Target, a DUF4252 domain-containing protein from Bizionia: MKQTLLILLSVFTFGSTVYAQNNSVKQETKKVADSMIFLTYHIKKSSDAIPTISHLKTVLAKGRIKGFHEEKELMKTGNLTCDLLDKELKVIETLYIKNPLEKIVEFVNDSDNLEKRLISLDSTDFAFRMPYHEAAKYVRMYVISNSDTTNYIIYKL

Starting design, a 67-residue minibinder: GLTEEQADEITELFVEQQQEKNGGKLNPKELQKEFEEFKEDLEEHKDKYKERFKGIDFEEFVKERLQ

Computed backbone of the complex, before any changes:
Amino acid sequence: MKQTLLILLSVFTFGSTVYAQNNSVKQETKKVADSMIFLTYHIKKSSDAIPTISHLKTVLAKGRIKGFHEEKELMKTGNLTCDLLDKELKVIETLYIKNPLEKIVEFVNDSDNLEKRLISLDSTDFAFRMPYHEAAKYVRMYVISNSDTTNYIIYKL
Amino acid sequence: GLTEEQADEITELFVEQQQEKNGGKLNPKELQKEFEEFKEDLEEHKDKYKERFKGIDFEEFVKERLQ
């Protein structure tokens, strides 16, 4: 914990202090969450090719998620975005989630080699956790789409 | 102005309407922008209907503007 604070302070180096101080003033310190939110959703295929999502369960708990990051590499069409929003509907925290309807099954083929097969599910439940900040008032979940609109749901915490 | 409870109610009603709009299909990146525009619209009309804001009709006034 103290080493992390030292890393943040080292951003305020001399030599360009005016610019570094301006960047420091404009740079918002991200709050380290001491709580977690556990979320469970149901997802199912729909006739529109964009799946529908419904909220099932929310659990708040004390604890810090060590090494949390939003998984930006998963920001692809068909995957999911989960945002925590404040009371002004501003994004506080984001997590990208691999499409739960696509499952990779591994098996040993006739040549004793490992083979992978993609299986598409019609529906499933899925769960995940995120850092929870007390300013969070809503959870927005949506399917990442190429179109301007997508299926989404907002759940009030 | 609006009380904190009224401000929270406005946000809840806006979110409720957004989930009903077009079968829940909306541009997620525009949500905050649409919310700010909705709040500006409420402020513009609040002065015309101050009695409605102070009375038992607050929720109905907000719902009217959401349509």
């Amino acid at each position: 914990m103290k080493q992390t604070l030292l890393i943040l302070l080292s951003v305020f180096t001399f030599g360009s202090t005016v610019y570094a101080q301006n960047n420091s003033v404009k740079q918002e310190t991200k709050k380290v969450a001491d709580s977690m939110i556990f979320l469970t959703y149901h997802i199912k295929k729909s006739s529109d090719a964009i799946p529908t999502i419904s909220h099932l369960k929310t659990v708040l708990a004390k604890g810090r998620i060590k090494g949390f990051h939003e998984e930006k590499e998963l920001m692809k069409t068909g995957n999911l975005t989960c945002d925590l929003l404040d009371k002004e509907l501003k994004v506080i925290e984001t997590l990208y989630i691999k499409n739960p309807l696509e499952k990779i099954v591994e098996f040993v083929n006739d040549s004793d080699n490992l083979e992978k097969r993609l299986i598409s599910l019609d529906s499933t439940d899925f769960a995940f956790r995120m850092p929870y900040h007390e300013a969070a008032k809503y959870v927005r979940m949506y399917v990442i789409s190429n179109s301007d609109t997508t299926n989404y749901i907002i759940y009030k915490l | 102005g609006l009380t904190e409870e009224q401000a929270d109610e406005i946000t809840e009603l806006f979110v409720e309407q957004q989930q009903e709009k077009n079968g829940g299909k909306l541009n997620p990146k525009e949500l905050q922008k649409e919310f700010e525009e909705f709040k500006e619209d409420l402020e513009e009309h609040k002065d015309k209907y101050k009695e409605r804001f102070k009375g038992i009709d607050f929720e109905e006034f907000v719902k009217e503007r959401l349509q």

The site spans target strands bearing Y138, R140, Y142, I154 and K156, and the loops at K87–K90 and D148–Y152. The binder meets it with its first two helices and the loop between them. All structures and binding effects here are computed, not measured. Each trial mutates the incumbent, the best design so far.

## Trial 1

Q: What does P28A/Q32F do in helix 2?

A: The modelled interaction gets much weaker, with no reliable pose. P28 rests against target R140, Y142 and T150, and Q32 against target K90. Alanine offers less surface than proline's ring, and phenylalanine adds bulk, so either could be responsible.

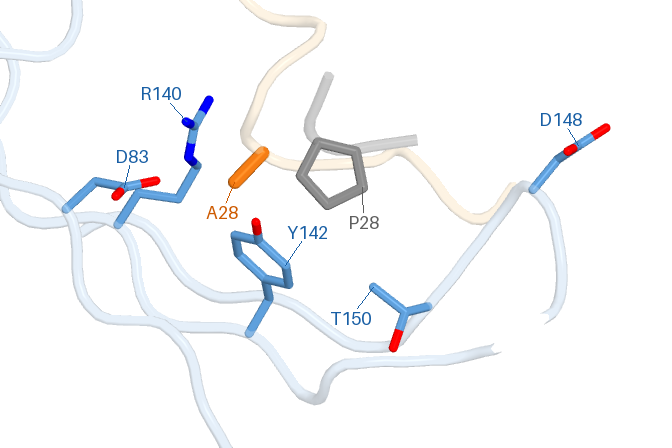
P28A overlaid on the earlier pose near target R140, Y142 and T150, with the old side chain gray, the new orange and the target blue. Throughout, dashed lines are the polar contacts of just the one model drawn; the description keeps to bonds found in a majority of the models.

## Trial 2

Q: How does E4N/T11F/Q18D fare in helix 1?

A: Predicted binding is far weaker, and the pose is uncertain. E4 and Q18 only graze target K87 and Y152, but T11 fits against target L89 and Y138. Phenylalanine may be too large there, though it is not tested alone.

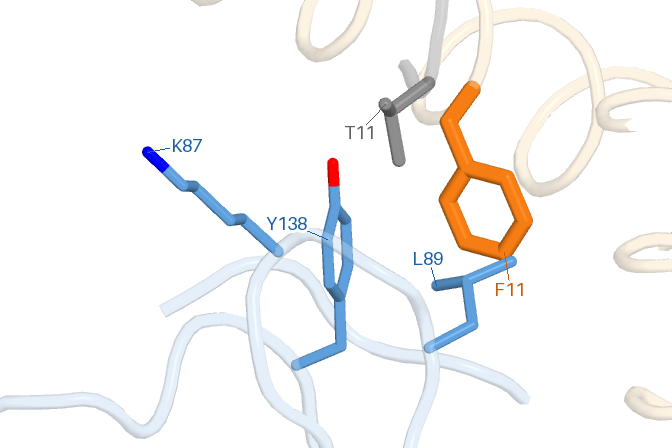
T11F overlaid on the earlier pose near target K87, L89 and Y138.

## Trial 3

Q: What follows from K39I in helix 2?

A: The modelled interaction weakens, leaving no dependable pose. K39 only brushes target E88, which explains little. Losing a positive charge near that acid may matter, as may isoleucine's branched shape.

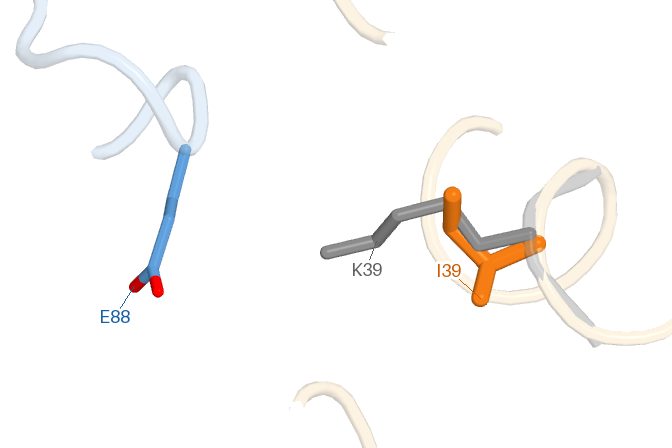
K39I beside target E88.

## Trial 4

Q: What about T11M/E12K/L26I, in helix 1 and the following loop?

A: Modelled binding weakens greatly, with no trustworthy placement. E12 forms a salt bridge with target K156, which lysine would probably repel. The other mutations reshape side chains lying against target L89, Y138 and Y152, so the cause stays open.

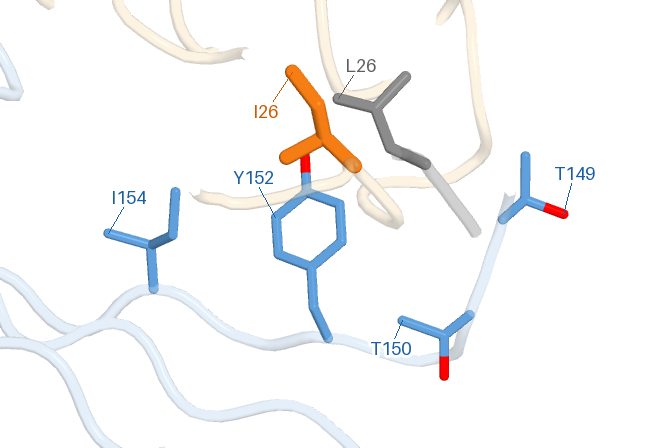
L26I overlaid on the earlier pose near target T150, Y152 and I154.

## Trial 5

Q: How does helix 1 respond to E12D/F14Y/V15S?

A: The predicted interaction is much weaker, and no firm pose emerges. F14 and V15 cover target L89, and V15 also meets target I154. New hydroxyls may suit this greasy patch poorly, while aspartate has less reach toward target K156.

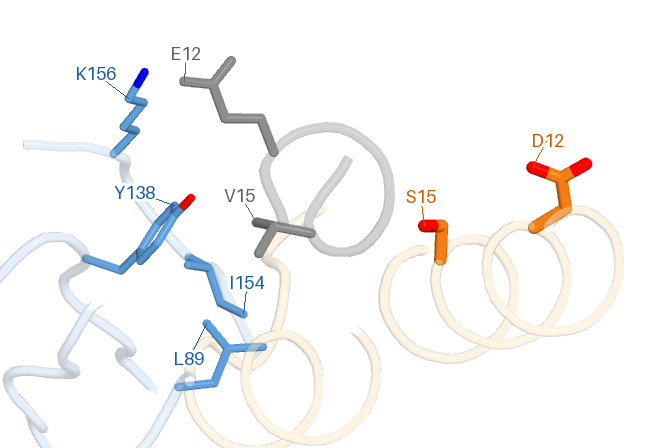
E12D/V15S overlaid on the earlier pose near target L89, I154 and K156.

## Trial 6

Q: What happens with Q19A/F35M, in helices 1 and 2?

A: The modelled interaction gets weaker, and its geometry is unresolved. Q19 hydrogen-bonds to the backbone of target I154, which alanine's side chain cannot do. F35 lies against target E88 and L89, where flexible methionine may replace a flat ring poorly.

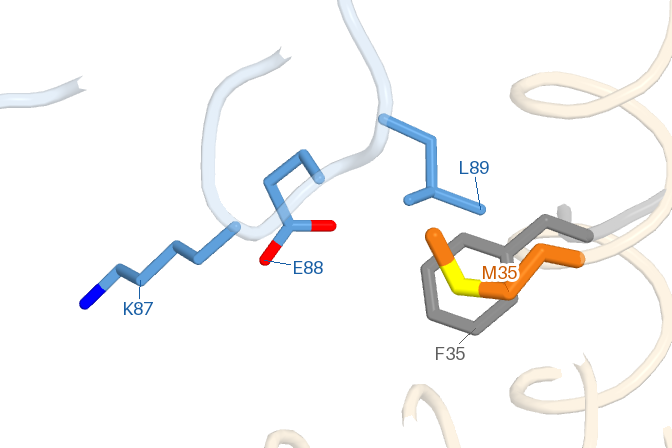
F35M overlaid on the earlier pose near target K87, E88 and L89.

## Trial 7

Q: What comes of K25F/L26D/K39L, in the loop and helix 2?

A: Weaker binding is predicted, without a reliable pose. Phenylalanine cannot keep K25's salt bridge with target D48, and aspartate puts charge where L26 meets target Y152. K39's light contact with target E88 is also at stake, so blame cannot be assigned.

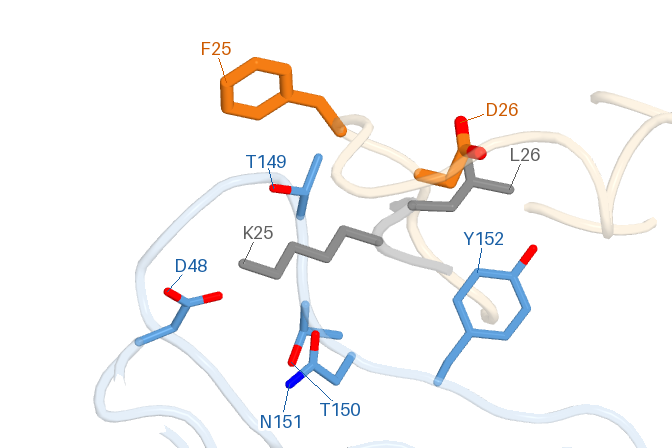
K25F/L26D overlaid on the earlier pose near target D48, N151 and Y152.

## Trial 8

Q: What does E37K/Q67P do, in helix 2 and at the C-terminus?

A: The modelled interaction gets stronger, and this becomes the incumbent. Neither position steadily touches the target before or after, so contacts do not explain the gain. An effect on the binder's own shape or charge is possible.

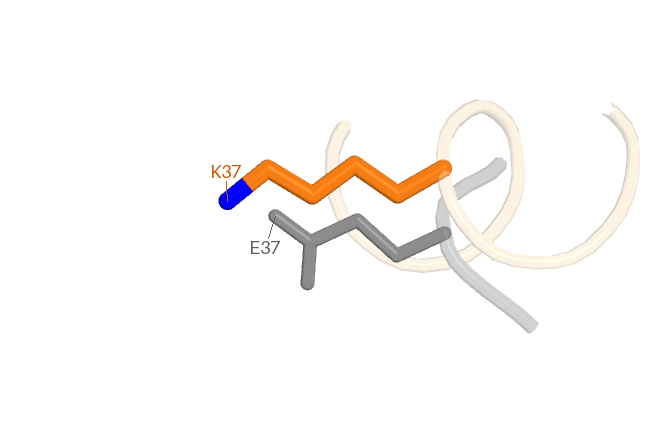
E37K, with no target residue close enough to draw.

## Trial 9

Q: How does L13F/L26H fare, in helix 1 and the loop?

A: Predicted binding stays about level, so the incumbent remains. Position 13 makes no lasting target contact. H26 still leans on target Y152 and forms a backbone hydrogen bond with target T150, which L26 makes in the starting design but not in the incumbent. Meanwhile, binder T11 loses its bond to target K87's backbone.

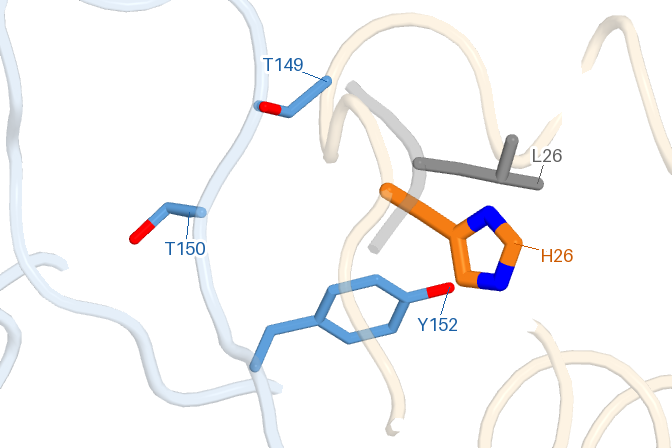
L26H beside target T149, T150 and Y152.

## Trial 10

Q: And L26H alone?

A: The modelled interaction weakens. H26 again touches target Y152 and bonds to target T150 through the backbone, so the contacts do not account for the decline. An added hydrogen bond need not mean a better design.

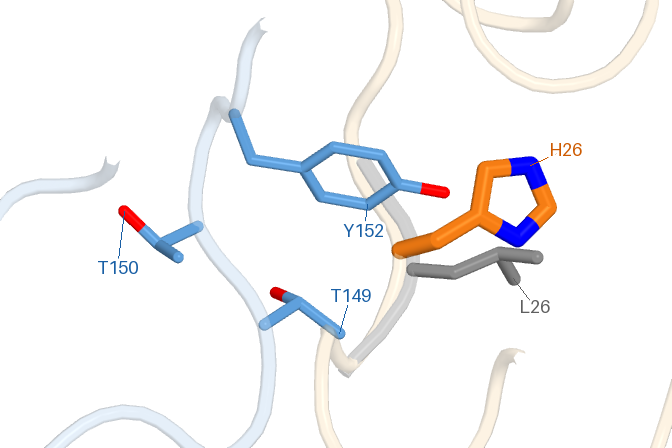
L26H with target T149, T150 and Y152.

## Trial 11

Q: How does the loop take K25Y/N27H?

A: The predicted interaction becomes far weaker, with no settled pose. In the incumbent, K25 only skims target T149–N151, while N27 hydrogen-bonds to the backbone of target D148. The larger rings may fit poorly against this target loop.

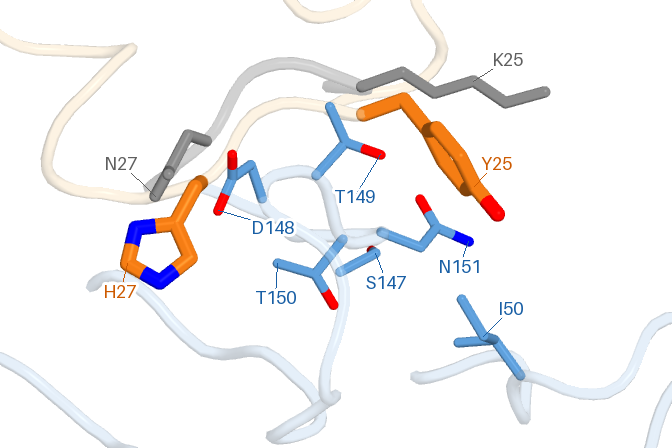
K25Y/N27H overlaid on the earlier pose near target D148, T149, T150 and N151.

## Trial 12

Q: What if L26H comes with helix 2 mutations, as L26H/K39M/E43L?

A: Modelled binding is essentially unchanged, and the incumbent stays. H26 makes the same contacts as in trial 10, while M39 and L43 have no steady target partner. Binder E36 no longer sits near the like-charged target E88, but binder T11 and Q19 lose hydrogen bonds to the target backbone, perhaps offsetting that relief.

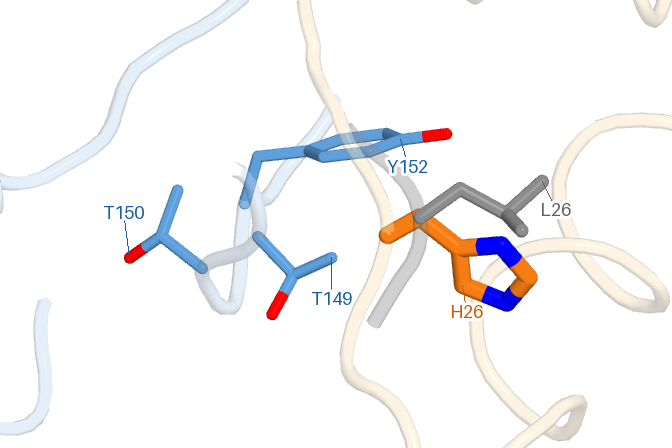
L26H near target T149, T150 and Y152.

## Trial 13

Q: What does E12M/L26H/K39M do, across helix 1, the loop and helix 2?

A: The modelled interaction gets much stronger, making this the incumbent. Position 12 trades its salt bridge with target K156 for nonpolar contact with target Y138 and I154. Binder D8 now touches K156 and hydrogen-bonds to Y138.

H26 bonds to target T150's backbone but leaves target Y152, and M39 has no steady contact. Binder Q19 shifts toward Y152, losing its bond to I154, while binder T11 loses its bond to target K87 and V15 leaves target L89. Comparison with trial 12 points to E12M, but that trial also carries E43L, so the credit is an inference.

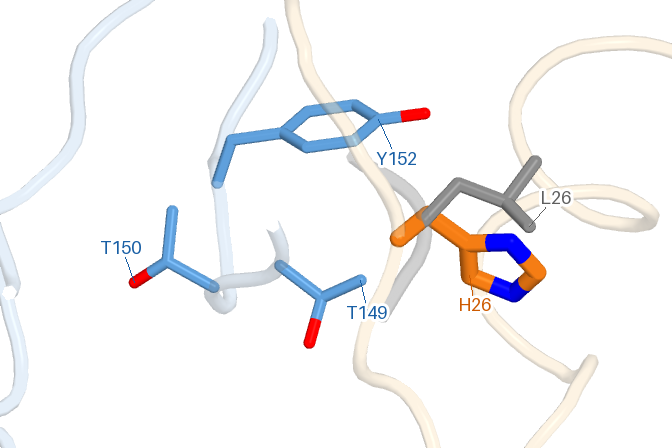
L26H alongside target T149, T150 and Y152.

## Trial 14

Q: What is the effect of K46P in helix 3?

A: Predicted binding gets weaker. Neither residue steadily contacts the target, but proline lacks the backbone NH that helices use and may disturb the fold. Binder R65 loses contact with target E88, although binder H26 regains target Y152.

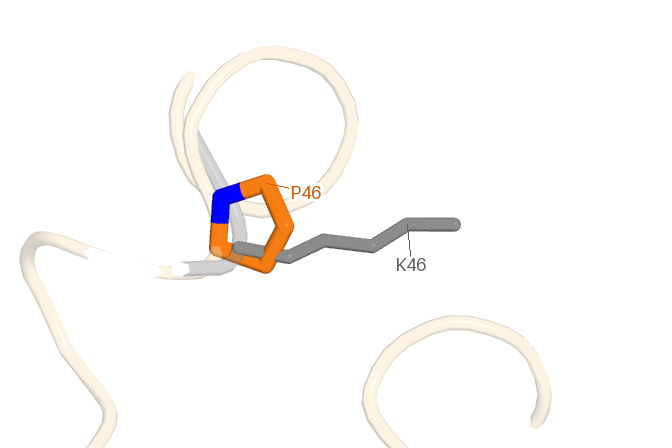
K46P, with no target residue within drawing range.

## Trial 15

Q: What about H45N, in the loop before helix 3?

A: The modelled interaction strengthens, and the mutation joins the incumbent. Position 45 has no steady target contact either way, so the effect is presumably indirect. Binder Q18 gains a hydrogen bond to target Y152, and binder G23's backbone gains one to target N151. Binder L31 replaces P28 in packing against target R140, while binder M12 and Q19 stop packing against target I154 and Y152, respectively.

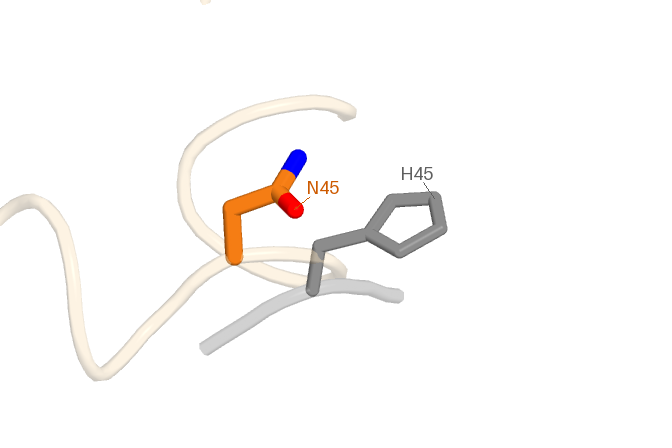
H45N, with no target residue near enough to show.

## Trial 16

Q: How does Q18E/K25E/L31Y fare, in helix 1, the loop and helix 2?

A: Far weaker binding is predicted, with no credible pose. L31 nestles among target L89, R140, Y152 and I154, where tyrosine may not fit. The glutamates replace Q18, which bonds to Y152, and K25, which touches target T150. Their negative charge could also contribute.

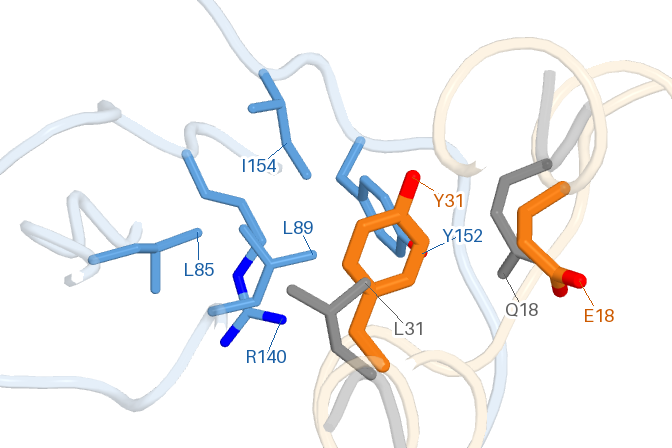
L31Y/Q18E overlaid on the earlier pose near target L89, R140, Y152 and I154.

## Trial 17

Q: What does F14V do in helix 1?

A: The modelled interaction gets much weaker. F14 reaches target L89, whereas the shorter valine makes no steady target contact. Binder T11 loses its hydrogen bond to target Y138, and binder G23 and G24 lose theirs to target N151. Some packing returns at binder M12, Q19 and P28, but apparently too little to compensate.

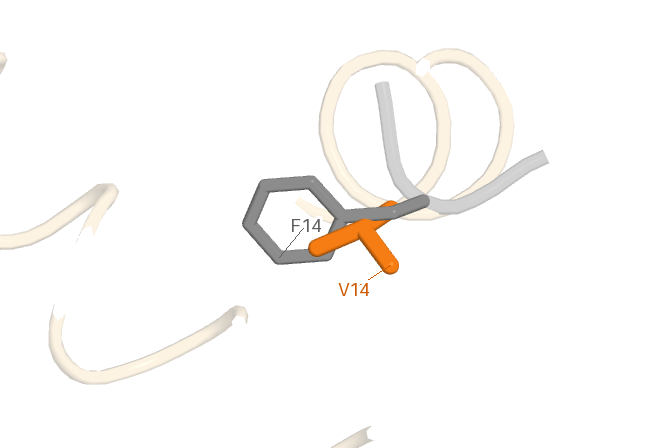
F14V, with the old binder overlaid on the new pose and no target residue close enough to draw.

## The best design

The best design comes from trial 15 and carries E12M/L26H/E37K/K39M/H45N/Q67P. Its modelled interaction is much stronger than that of the starting design, and its interface is predicted with confidence.

Final sequence: GLTEEQADEITMLFVEQQQEKNGGKHNPKELQKEFEKFMEDLEENKDKYKERFKGIDFEEFVKERLP

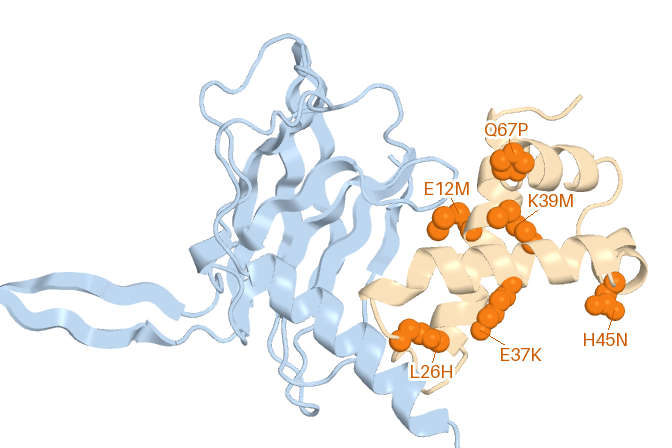
The final complex, target pale blue and binder pale orange, with side chains that differ from the start as orange spheres.

## What this target wants

The predictions favor nonpolar cover over target L89, Y138 and I154, supplied by binder T11, M12, F14, V15, L31 and F35. The clearest single case is position 14, where a large ring does far better than valine. Methionine appears to suit position 12, though only combined mutations support this.

Around that core, the favored design places acids at binder E4 and D8, facing target K137 and K156, and glutamines at 18 and 19 to hydrogen-bond with target Y152. Binder G23, G24 and H26 grip target N151 and T150 through backbone bonds, with histidine offering no benefit on its own. Binder N27 meets target D148, P28 rests on target Y142 and T150, and R65 reaches target K87 and E88.

The predictions argue against shrinking F14 or putting proline at binder position 46. More tentatively, since these mutations come in groups, they disfavor extra bulk at binder positions 11 and 31, polar replacements at 14 and 15, lysine at 12, and aromatic rings at 25 and 27. They also reward some changes away from the interface, such as H45N and E37K/Q67P, so positions that never steadily touch the target are worth testing.